# Tuning a minibinder against a Streptomyces NTP pyrophosphohydrolase

How does a small protein grip both an extended backbone and a greasy patch edged with charges? The backbone needs hydrogen-bond partners, the patch needs nonpolar cover, and the charges are costly to pull out of water. That is the problem posed by this target, a Streptomyces NTP pyrophosphohydrolase from a group that includes oxidative damage repair enzymes.

Target sequence: MTTIAARPQVIAGFGHLAPPRLCMDWPWCESDPVPGGLPVTQCWGWLFVPDGRCLVLIDTRRRLPMLPGGTVETQDIDPTQTLYREAHEEAHLAVGPTHYLGYLHDTNSGSYAGIDACARVRMAGPISHIGPSTPDPASGITMLRFLATPHRVVELFGWGEQGHQQADAAIRAANGLWNYPIASSSTDVQQVPLEGLRP

Starting binder, 84 residues: MKEKIDKEIFLKEFLEALKEIMKEVEKSGKPYLVIFRVDFDEDGKIIIEEEEYFFLEIEKKEDGKWEIKLGEEFKKFLKKVLEQ

Folding the sequences together gives this model.
């Protein structure tokens, strides 16, 4: 019988080391429509399964926790299309009709040339399908998929009081629109299997 | 895994890693979700297996007690190591 060594290699510990993909320093404008002169540059989603947990991603190479979502691209019809595309590409999700929650008012968007300020939109949405995970063919990056309650996500990733405000808005929307529970005493963090999960 | 895992090496290295993580948790005052991979080594040769990640949650509560919650796949792995 061959004996082998098994050595743990910590990939990520997220309380303080990973910069948030979602910057929480900008003002949260809950429920307000994006002003007509403020370009929308990003869209991210609090995406729920029926038990009241949401899906969060961890980029194992960048060591970044993030919601499904990303940067608006020129071919996206609107920010909702950005969210649908990114949720499918990054997390292999099918998402039902979404609900607008608000935006972060980014006043120092140096990475968007010619723009003094922009909006980073947040949505809520129901997950209808969680499919098999595949590595990104261009980069080889593997996104880990976790289910957790929105407030636990905020707590674990250090997204602060503003994160809790967004989580509350998302929970209220999911409860009011899809009758998902406001609170659950039984929802541990669960890693979504590579083959997917039936929501 | 068909080979027998040296549980003393695994437990020693896991506890050393956990001790370092606990220092980070104390500095930050925040709960952590710790994600790790287990690499296998036979006679200095790393054995490459399918990517499998484990996680645990770790927090120091206000009363000073530690709370550690192991992910389900890691619990299964630990049972295999301890009961082989």
């Amino acid at each position: 019988m061959t004996t082998i060594a098994a050595r743990p290699q910590v990939i990520a510990g997220f309380g303080h080391l990973a910069p948030p993909r979602l910057c929480m320093d900008w003002p949260w404008c809950e429920s307000d429509p994006v002003p007509g002169g403020l370009p929308v540059t990003q869209c991210w989603g609090w995406l729920f399964v029926p038990d009241g947990r949401c899906l969060v991603l961890i980029d194992t190479r960048r060591r970044l926790p993030m919601l499904p979502g990303g940067t608006v691209e020129t071919q996206d019809i609107d920010p909702t299309q950005t969210l649908y595309r990114e949720a499918h590409e990054e997390a292999h999700l099918a998402v039902g009709p979404t609900h607008y929650l608000g935006y972060l008012h980014d006043t120092n968007s140096g990475s968007y040339a010619g723009i003094d300020a922009c909006a980073r939109v947040r949505m809520a949405g129901p997950i209808s399908h969680i499919g098999p995970s595949t590595p990104d063919p261009a980069s080889g990056i593997t996104m880990l998929r976790f289910l957790a309650t929105p407030h636990r996500v905020v707590e674990l990733f250090g997204w602060g009081e503003q994160g809790h405000q967004q989580a509350d808005a998302a929970i209220r929307a999911a409860n009011g629109l899809w009758n998902y529970p406001i609170a659950s005493s039984s929802t541990d963090v669960q890693q979504v299997p590579l083959e997917g999960l039936r929501p | 895994m068909k080979e027998k895992i040296d549980k003393e090496i695994f437990l020693k290295e896991f506890l050393e890693a956990l001790k370092e993580i606990m220092k980070e948790v104390e500095k930050s005052g925040k709960p952590y979700l710790v994600i790790f991979r287990v690499d296998f080594d036979e006679d200095g040769k790393i054995i490459i297996e399918e990517e499998e990640y484990f996680f645990l949650e770790i927090e120091k509560k206000e009363d000073g007690k530690w709370e550690i919650k192991l992910g389900e796949e890691f619990k299964k792995f630990l049972k295999k190591v301890l009961e082989q």

All structures and binding effects here are computed, and none has been measured.

In the starting model, the binder's first strand pairs with the target's backbone between Ala5 and Ala12. Its first helix lies alongside, and its third strand reaches target Phe146, Arg152 and Val189. Each binder mutant is built from, and compared with, the best design so far.

## Lysine 4 to phenylalanine, glutamate 13 to tryptophan

Can aromatic rings replace charges in the opening loop and first helix?

Result: The mutant ranks far lower. Binder Lys4 touched target Met1, and binder Glu13 formed a salt bridge with target Arg7, which tryptophan cannot do. That loss may matter, but the mutant has no reliable modelled placement, and neither mutation is tested alone.

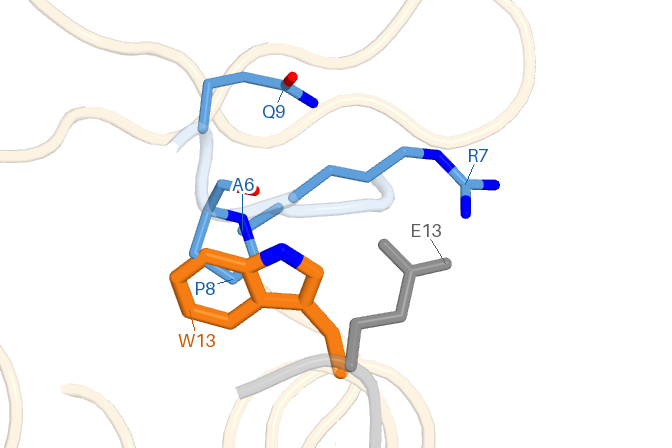
Glutamate 13 to tryptophan, overlaid on the earlier pose near target Arg7 and Pro8, with the old side chain gray, the new one orange and target residues blue. Here and below, any dashes link polar atoms that lie close in one sampled model; the text counts only contacts that most of the models share.

## Glutamate 57 to isoleucine

What happens when an acid on the third strand turns hydrophobic?

Result: This mutant comes out ahead in the prediction and is carried forward. Position 57 gives up its salt bridge with target Arg152, keeps target Val189 and gains target Leu156. Isoleucine plausibly suits those nonpolar neighbours better, although the binder also shifts and loses backbone hydrogen bonds in its opening loop.

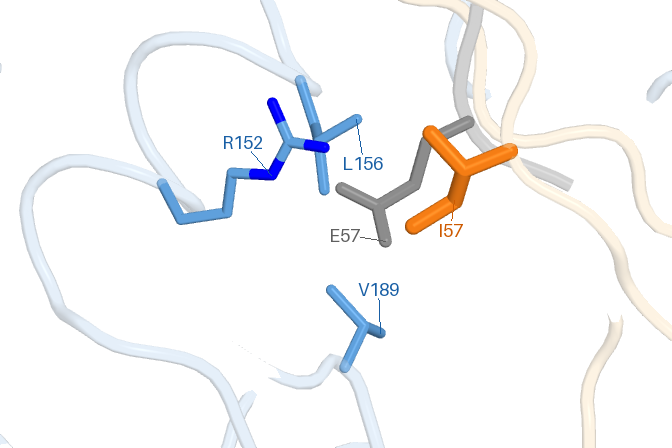
Glutamate 57 to isoleucine, with target Arg152, Leu156 and Val189.

## Phenylalanine 36 to threonine, aspartate 41 to lysine, tyrosine 53 to serine

What if the first strand loses a ring and reverses a charge, while a loop loses another ring?

Result: The combination underperforms severely in silico. Binder Phe36 rested on target Pro8, and binder Tyr53 on target Thr60 and Leu144, while binder Asp41 had no consistent partner. Lost aromatic packing is a possible cause, but the new arrangement is too uncertain to inspect.

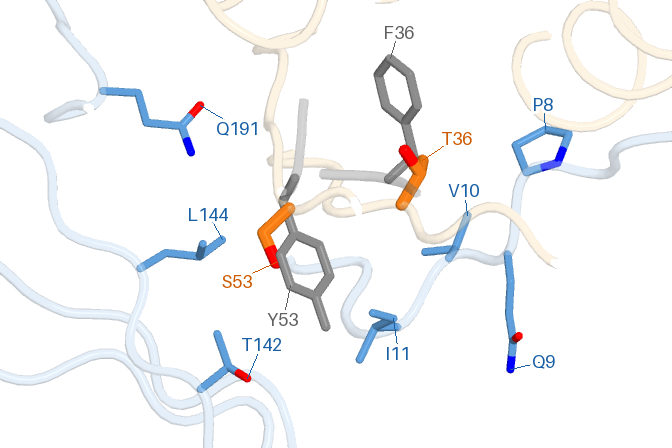
Tyrosine 53 to serine and phenylalanine 36 to threonine, with target Pro8, Ile11 and Leu144.

## Proline 31 to glutamate, phenylalanine 55 to tyrosine

How do extra polar groups fare in a loop and on the third strand?

Result: The pair ranks lower. As the binder shifts, position 31 trades contact with target Glu155 and Leu156 for a salt bridge to target Arg152. Binder Tyr55 hydrogen-bonds to the backbone of target Val189, but binder Ile57 leaves target Leu156. The new polar bonds may not repay the lost packing.

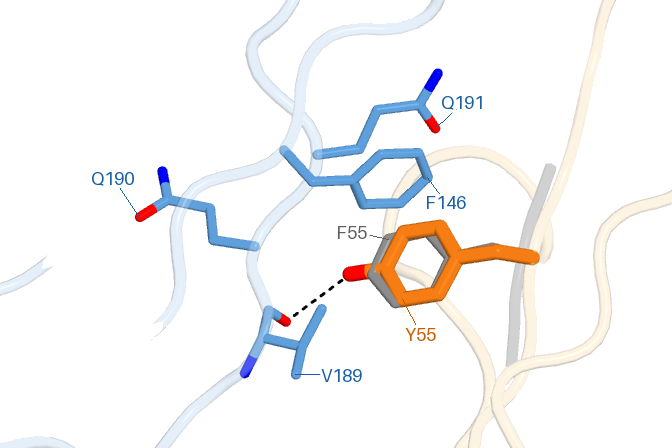
Phenylalanine 55 to tyrosine, with target Phe146, Val189 and Gln191.

## Aspartate 6 to lysine, arginine 37 to threonine, phenylalanine 55 to tryptophan

What comes of changing the opening loop, first strand and third strand together?

Result: These mutations are predicted to stabilize the complex, and all are kept. Positions 6 and 37 previously lacked steady partners. In a shifted pose, their backbones hydrogen-bond to target Ile4 and Gln9, respectively, restoring bonds present at the start. Binder Trp55 keeps phenylalanine's contacts with target Phe146, Val189 and Gln191, and adds a hydrogen bond to that glutamine. No single mutation can claim the gain.

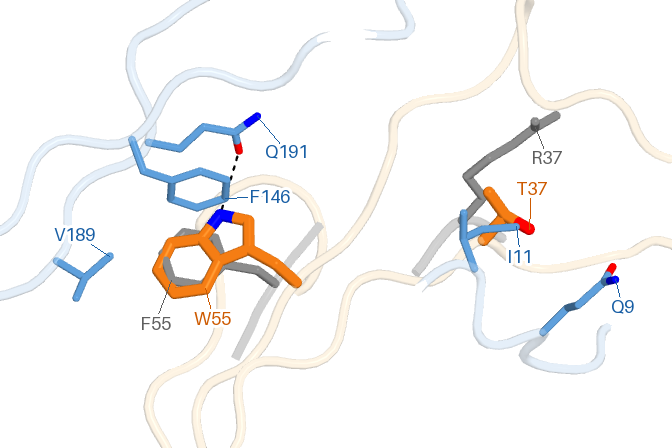
Phenylalanine 55 to tryptophan and arginine 37 to threonine, with target Gln9, Ile11, Phe146 and Gln191.

## Aspartate 41 to glutamate

Does the length of this first-strand acid matter?

Result: The longer version comes out behind in the prediction. Both acids make a backbone hydrogen bond to target Ala5 and a salt bridge to target Arg7. Elsewhere, binder Pro31 loses target Leu156 and binder Ile35 gains target Ile11, so the contacts offer no clear explanation.

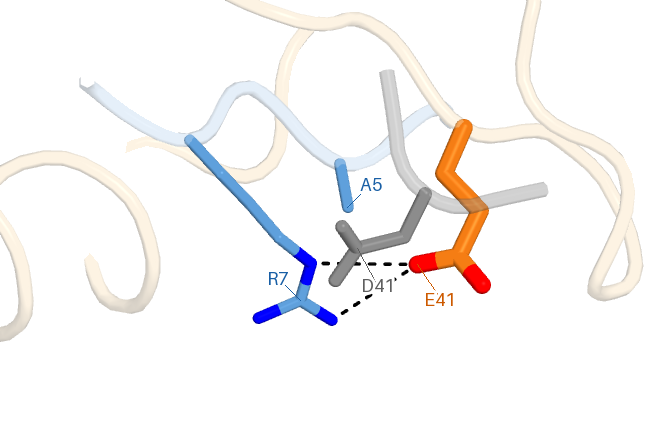
Aspartate 41 to glutamate, with target Ala5 and Arg7.

## Leucine 33 to valine, aspartate 39 to tyrosine

How does the first strand respond to one smaller and one larger side chain?

Result: It yields a mutant that ranks far lower. Binder Leu33 lay against target Phe14 and Phe157, while binder Asp39 paired with the backbone of target Arg7. Valine may fall short, or tyrosine may crowd the strand, but without a trustworthy pose both remain guesses.

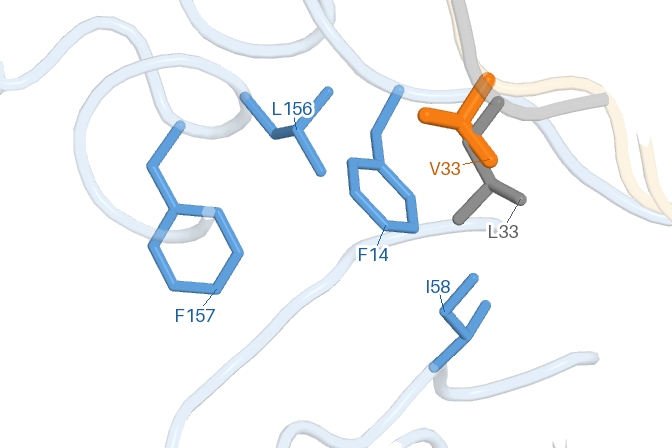
Leucine 33 to valine, with target Phe14, Ile58, Leu156 and Phe157.

## Valine 34 to isoleucine, phenylalanine 40 to arginine, tryptophan 55 to asparagine

Can polar residues replace rings on the first and third strands, alongside a slightly larger hydrophobe?

Result: The set is predicted to destabilize the complex greatly. Position 34 still touches target Val10, but position 40 loses target Ala6. Binder Asn55 keeps a hydrogen bond to target Gln191, yet no longer packs against it or target Val189. Reduced nonpolar coverage is a likely contributor.

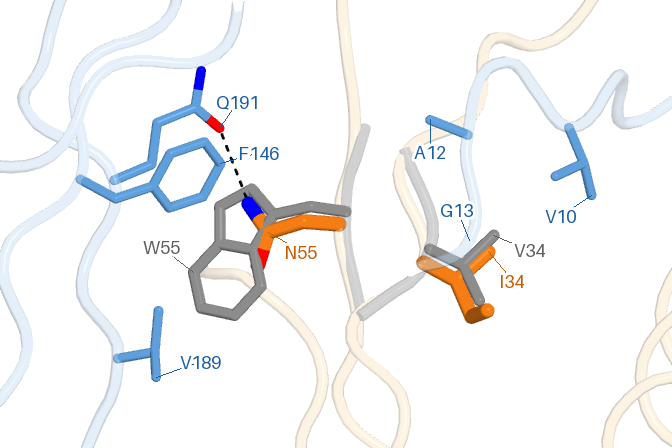
Tryptophan 55 to asparagine and valine 34 to isoleucine, with target Val10, Phe146, Val189 and Gln191.

## Alanine 17 to methionine, lysine 30 to arginine

What do longer side chains do at helix and loop positions with no regular target partner?

Result: The mutant outperforms the best design so far in silico and takes its place. Binder Met17 reaches target Pro8 and Val10, a natural setting for a flexible nonpolar chain. Binder Arg30 meets target Gly158, and binder Lys69 gains a hydrogen bond to the backbone of target Val189. Either mutation, or both, could be responsible.

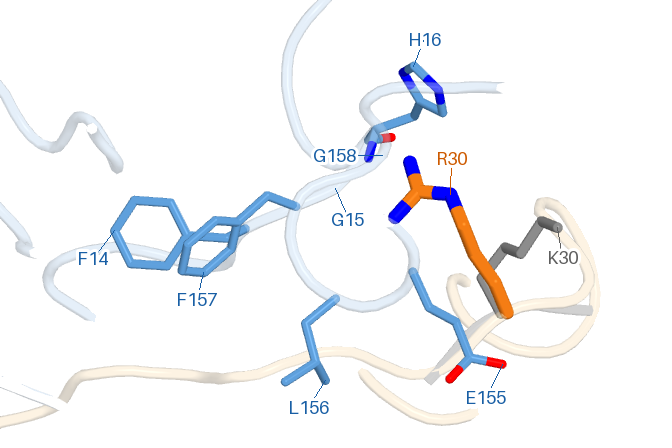
Lysine 30 to arginine, with target Glu155, Leu156, Phe157 and Gly158.

## Lysine 27 to glutamate

Does reversing a charge on the first helix make a difference?

Result: The ranking is essentially unchanged, and lysine stays. Neither side chain makes lasting contact with the target, which probably explains the indifference.

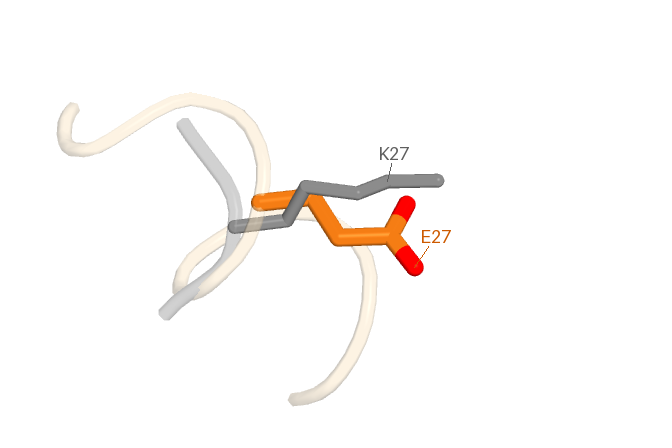
Lysine 27 to glutamate, with no target residue close enough to draw.

## Phenylalanine 10 to tyrosine

What does a hydroxyl do to this ring on the first helix?

Result: Tyrosine underperforms in silico. Phenylalanine touched target Ala6 and Pro8, whereas tyrosine touches target Ala5 and Ala6. Aromatic rings often stack well against proline, so losing that contact may be the cost.

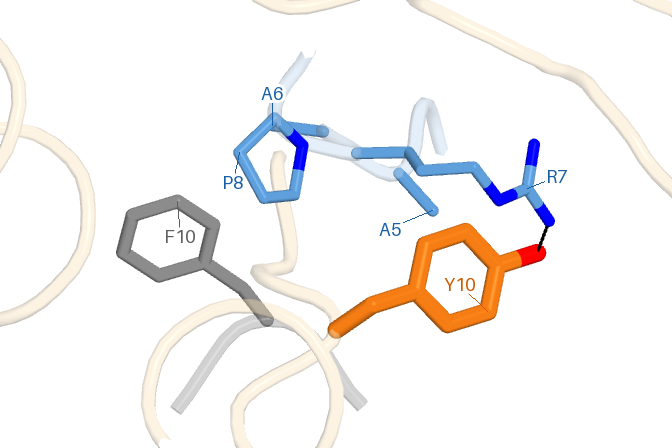
Phenylalanine 10 to tyrosine, with target Ala5, Ala6 and Pro8.

## Threonine 37 to arginine

What happens when this first-strand position regains its original residue?

Result: The two designs rank about level, so threonine remains. Both residues pair with the backbone of target Gln9 and lie against target Ile11. This suggests that the earlier triple mutant owed more to positions 6 or 55.

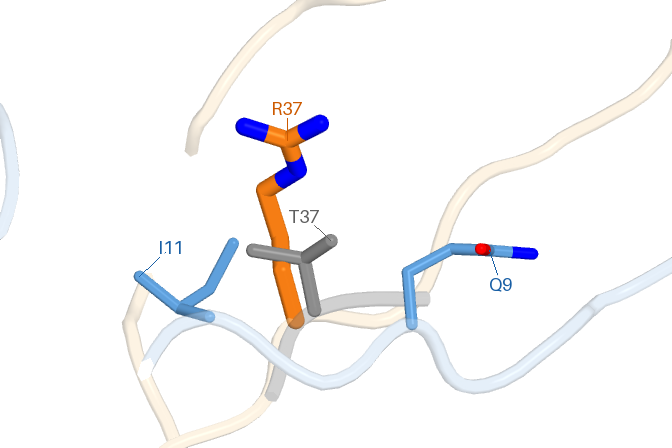
Threonine 37 to arginine, with target Gln9 and Ile11.

## Lysine 6 to methionine, phenylalanine 14 to isoleucine, tryptophan 55 to serine

How do aliphatic residues in the opening loop and helix combine with a small polar one on the third strand?

Result: They come out far behind in the prediction. Binder Met6 adds target Ala5, and binder Ile14 sits against target Pro8, which phenylalanine only grazed. However, binder Ser55 loses target Gln191, and nearby binder Ile57 loses target Leu156. Removing tryptophan is again a suspect, though not an isolated one.

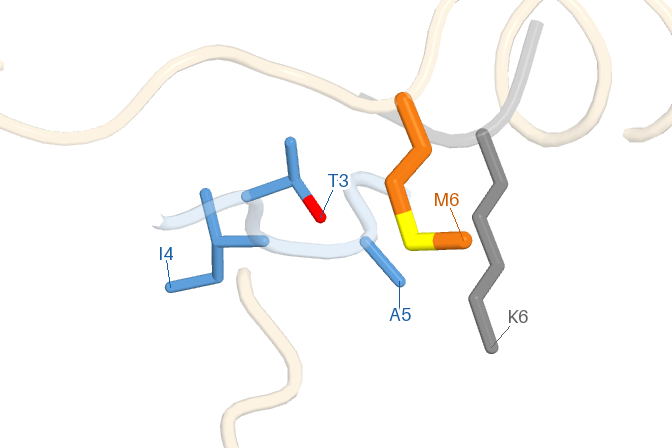
Lysine 6 to methionine, with target Thr3, Ile4 and Ala5.

## Phenylalanine 36 to alanine

What if this first-strand ring shrinks to a methyl group?

Result: Alanine ranks lower. The ring only brushed the target from Pro8 to Ile11, and alanine skims just target Gln9. Binder Lys6 also loses its packing against target Ile4. The ring may support the binder's own structure, a role that interface contacts would miss.

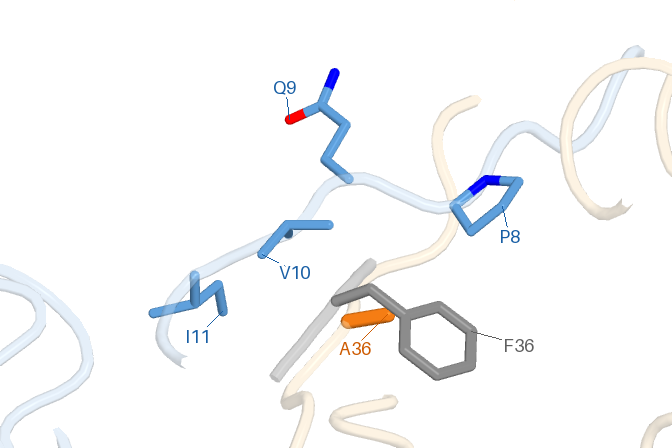
Phenylalanine 36 to alanine, with target Pro8, Gln9, Val10 and Ile11.

## Lysine 6 to glutamate, tyrosine 32 to serine

How does an acid in the opening loop fare alongside a smaller first-strand residue?

Result: Together they are predicted to destabilize the complex sharply. Binder Glu6 adds a hydrogen bond to target Thr3. Position 32 swaps packing against target Gly13 and Phe14 for hydrogen bonds to target Phe14 and His16, while binder Leu33 moves from target Phe157 to Phe14. Hydrogen bonds must compete with water, so they may be poor compensation for the ring.

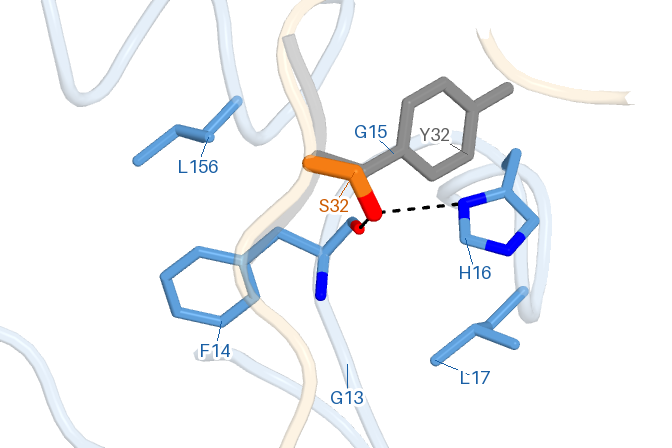
Tyrosine 32 to serine, with target Gly13, Phe14 and His16.

## Phenylalanine 36 to tryptophan

What about a larger ring at this first-strand position?

Result: In silico, tryptophan underperforms. It makes firmer contact with target Pro8, but the pose shifts, separating binder Tyr32 from target Phe14 and binder Glu42 from target Thr2. Since alanine also ranks lower, phenylalanine's size seems to fit best among the residues tried.

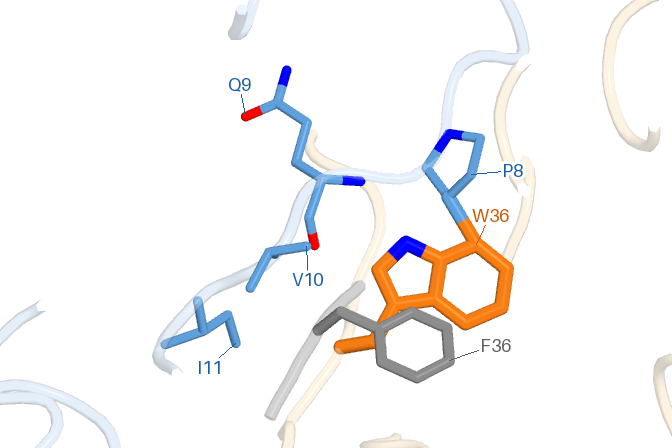
Phenylalanine 36 to tryptophan, with target Pro8, Gln9, Val10 and Ile11.

## The final design

The best design overall ranks far higher than the start and has a confidently predicted interface. It carries aspartate 6 to lysine, alanine 17 to methionine, lysine 30 to arginine, arginine 37 to threonine, phenylalanine 55 to tryptophan and glutamate 57 to isoleucine.

Final sequence: MKEKIKKEIFLKEFLEMLKEIMKEVEKSGRPYLVIFTVDFDEDGKIIIEEEEYFWLIIEKKEDGKWEIKLGEEFKKFLKKVLEQ

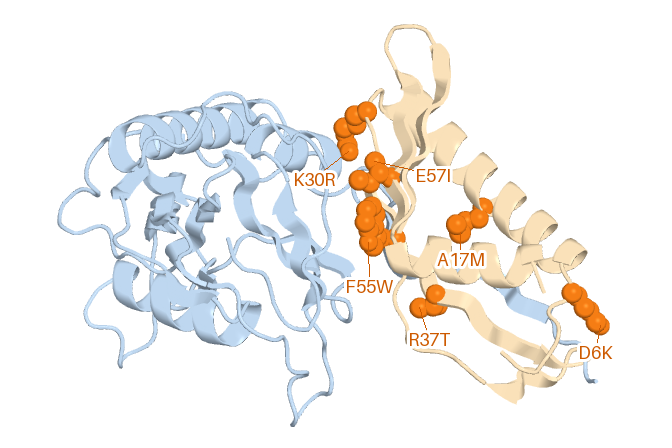
The final complex, with the target pale blue, the binder pale orange and side chains that differ from the start as orange spheres.

## What this target wants

The predictions favor backbone pairing flanked by nonpolar packing. Binder positions 4, 6, 35, 37, 39 and 41 hydrogen-bond along the target's N-terminal stretch. Binder Phe10 and Met17 cover target Pro8, while binder Glu13 and Asp41 pair with target Arg7. The shorter acid is preferred at 41, whereas 37 accepts threonine or arginine.

Across the target's Ile58, Leu144, Phe146 and Leu156, the models favor substantial hydrophobic or aromatic side chains: binder Leu33, Ile35, Tyr53, Trp55 and Ile57. Of these, only Ile57 is supported by a single mutation.

The predictions argue against resizing binder Phe36, adding a hydroxyl to binder Phe10 and, judging from combined mutations, replacing interface rings with small polar or charged residues. They do not favor an extra hydrogen bond or salt bridge bought at the expense of packing.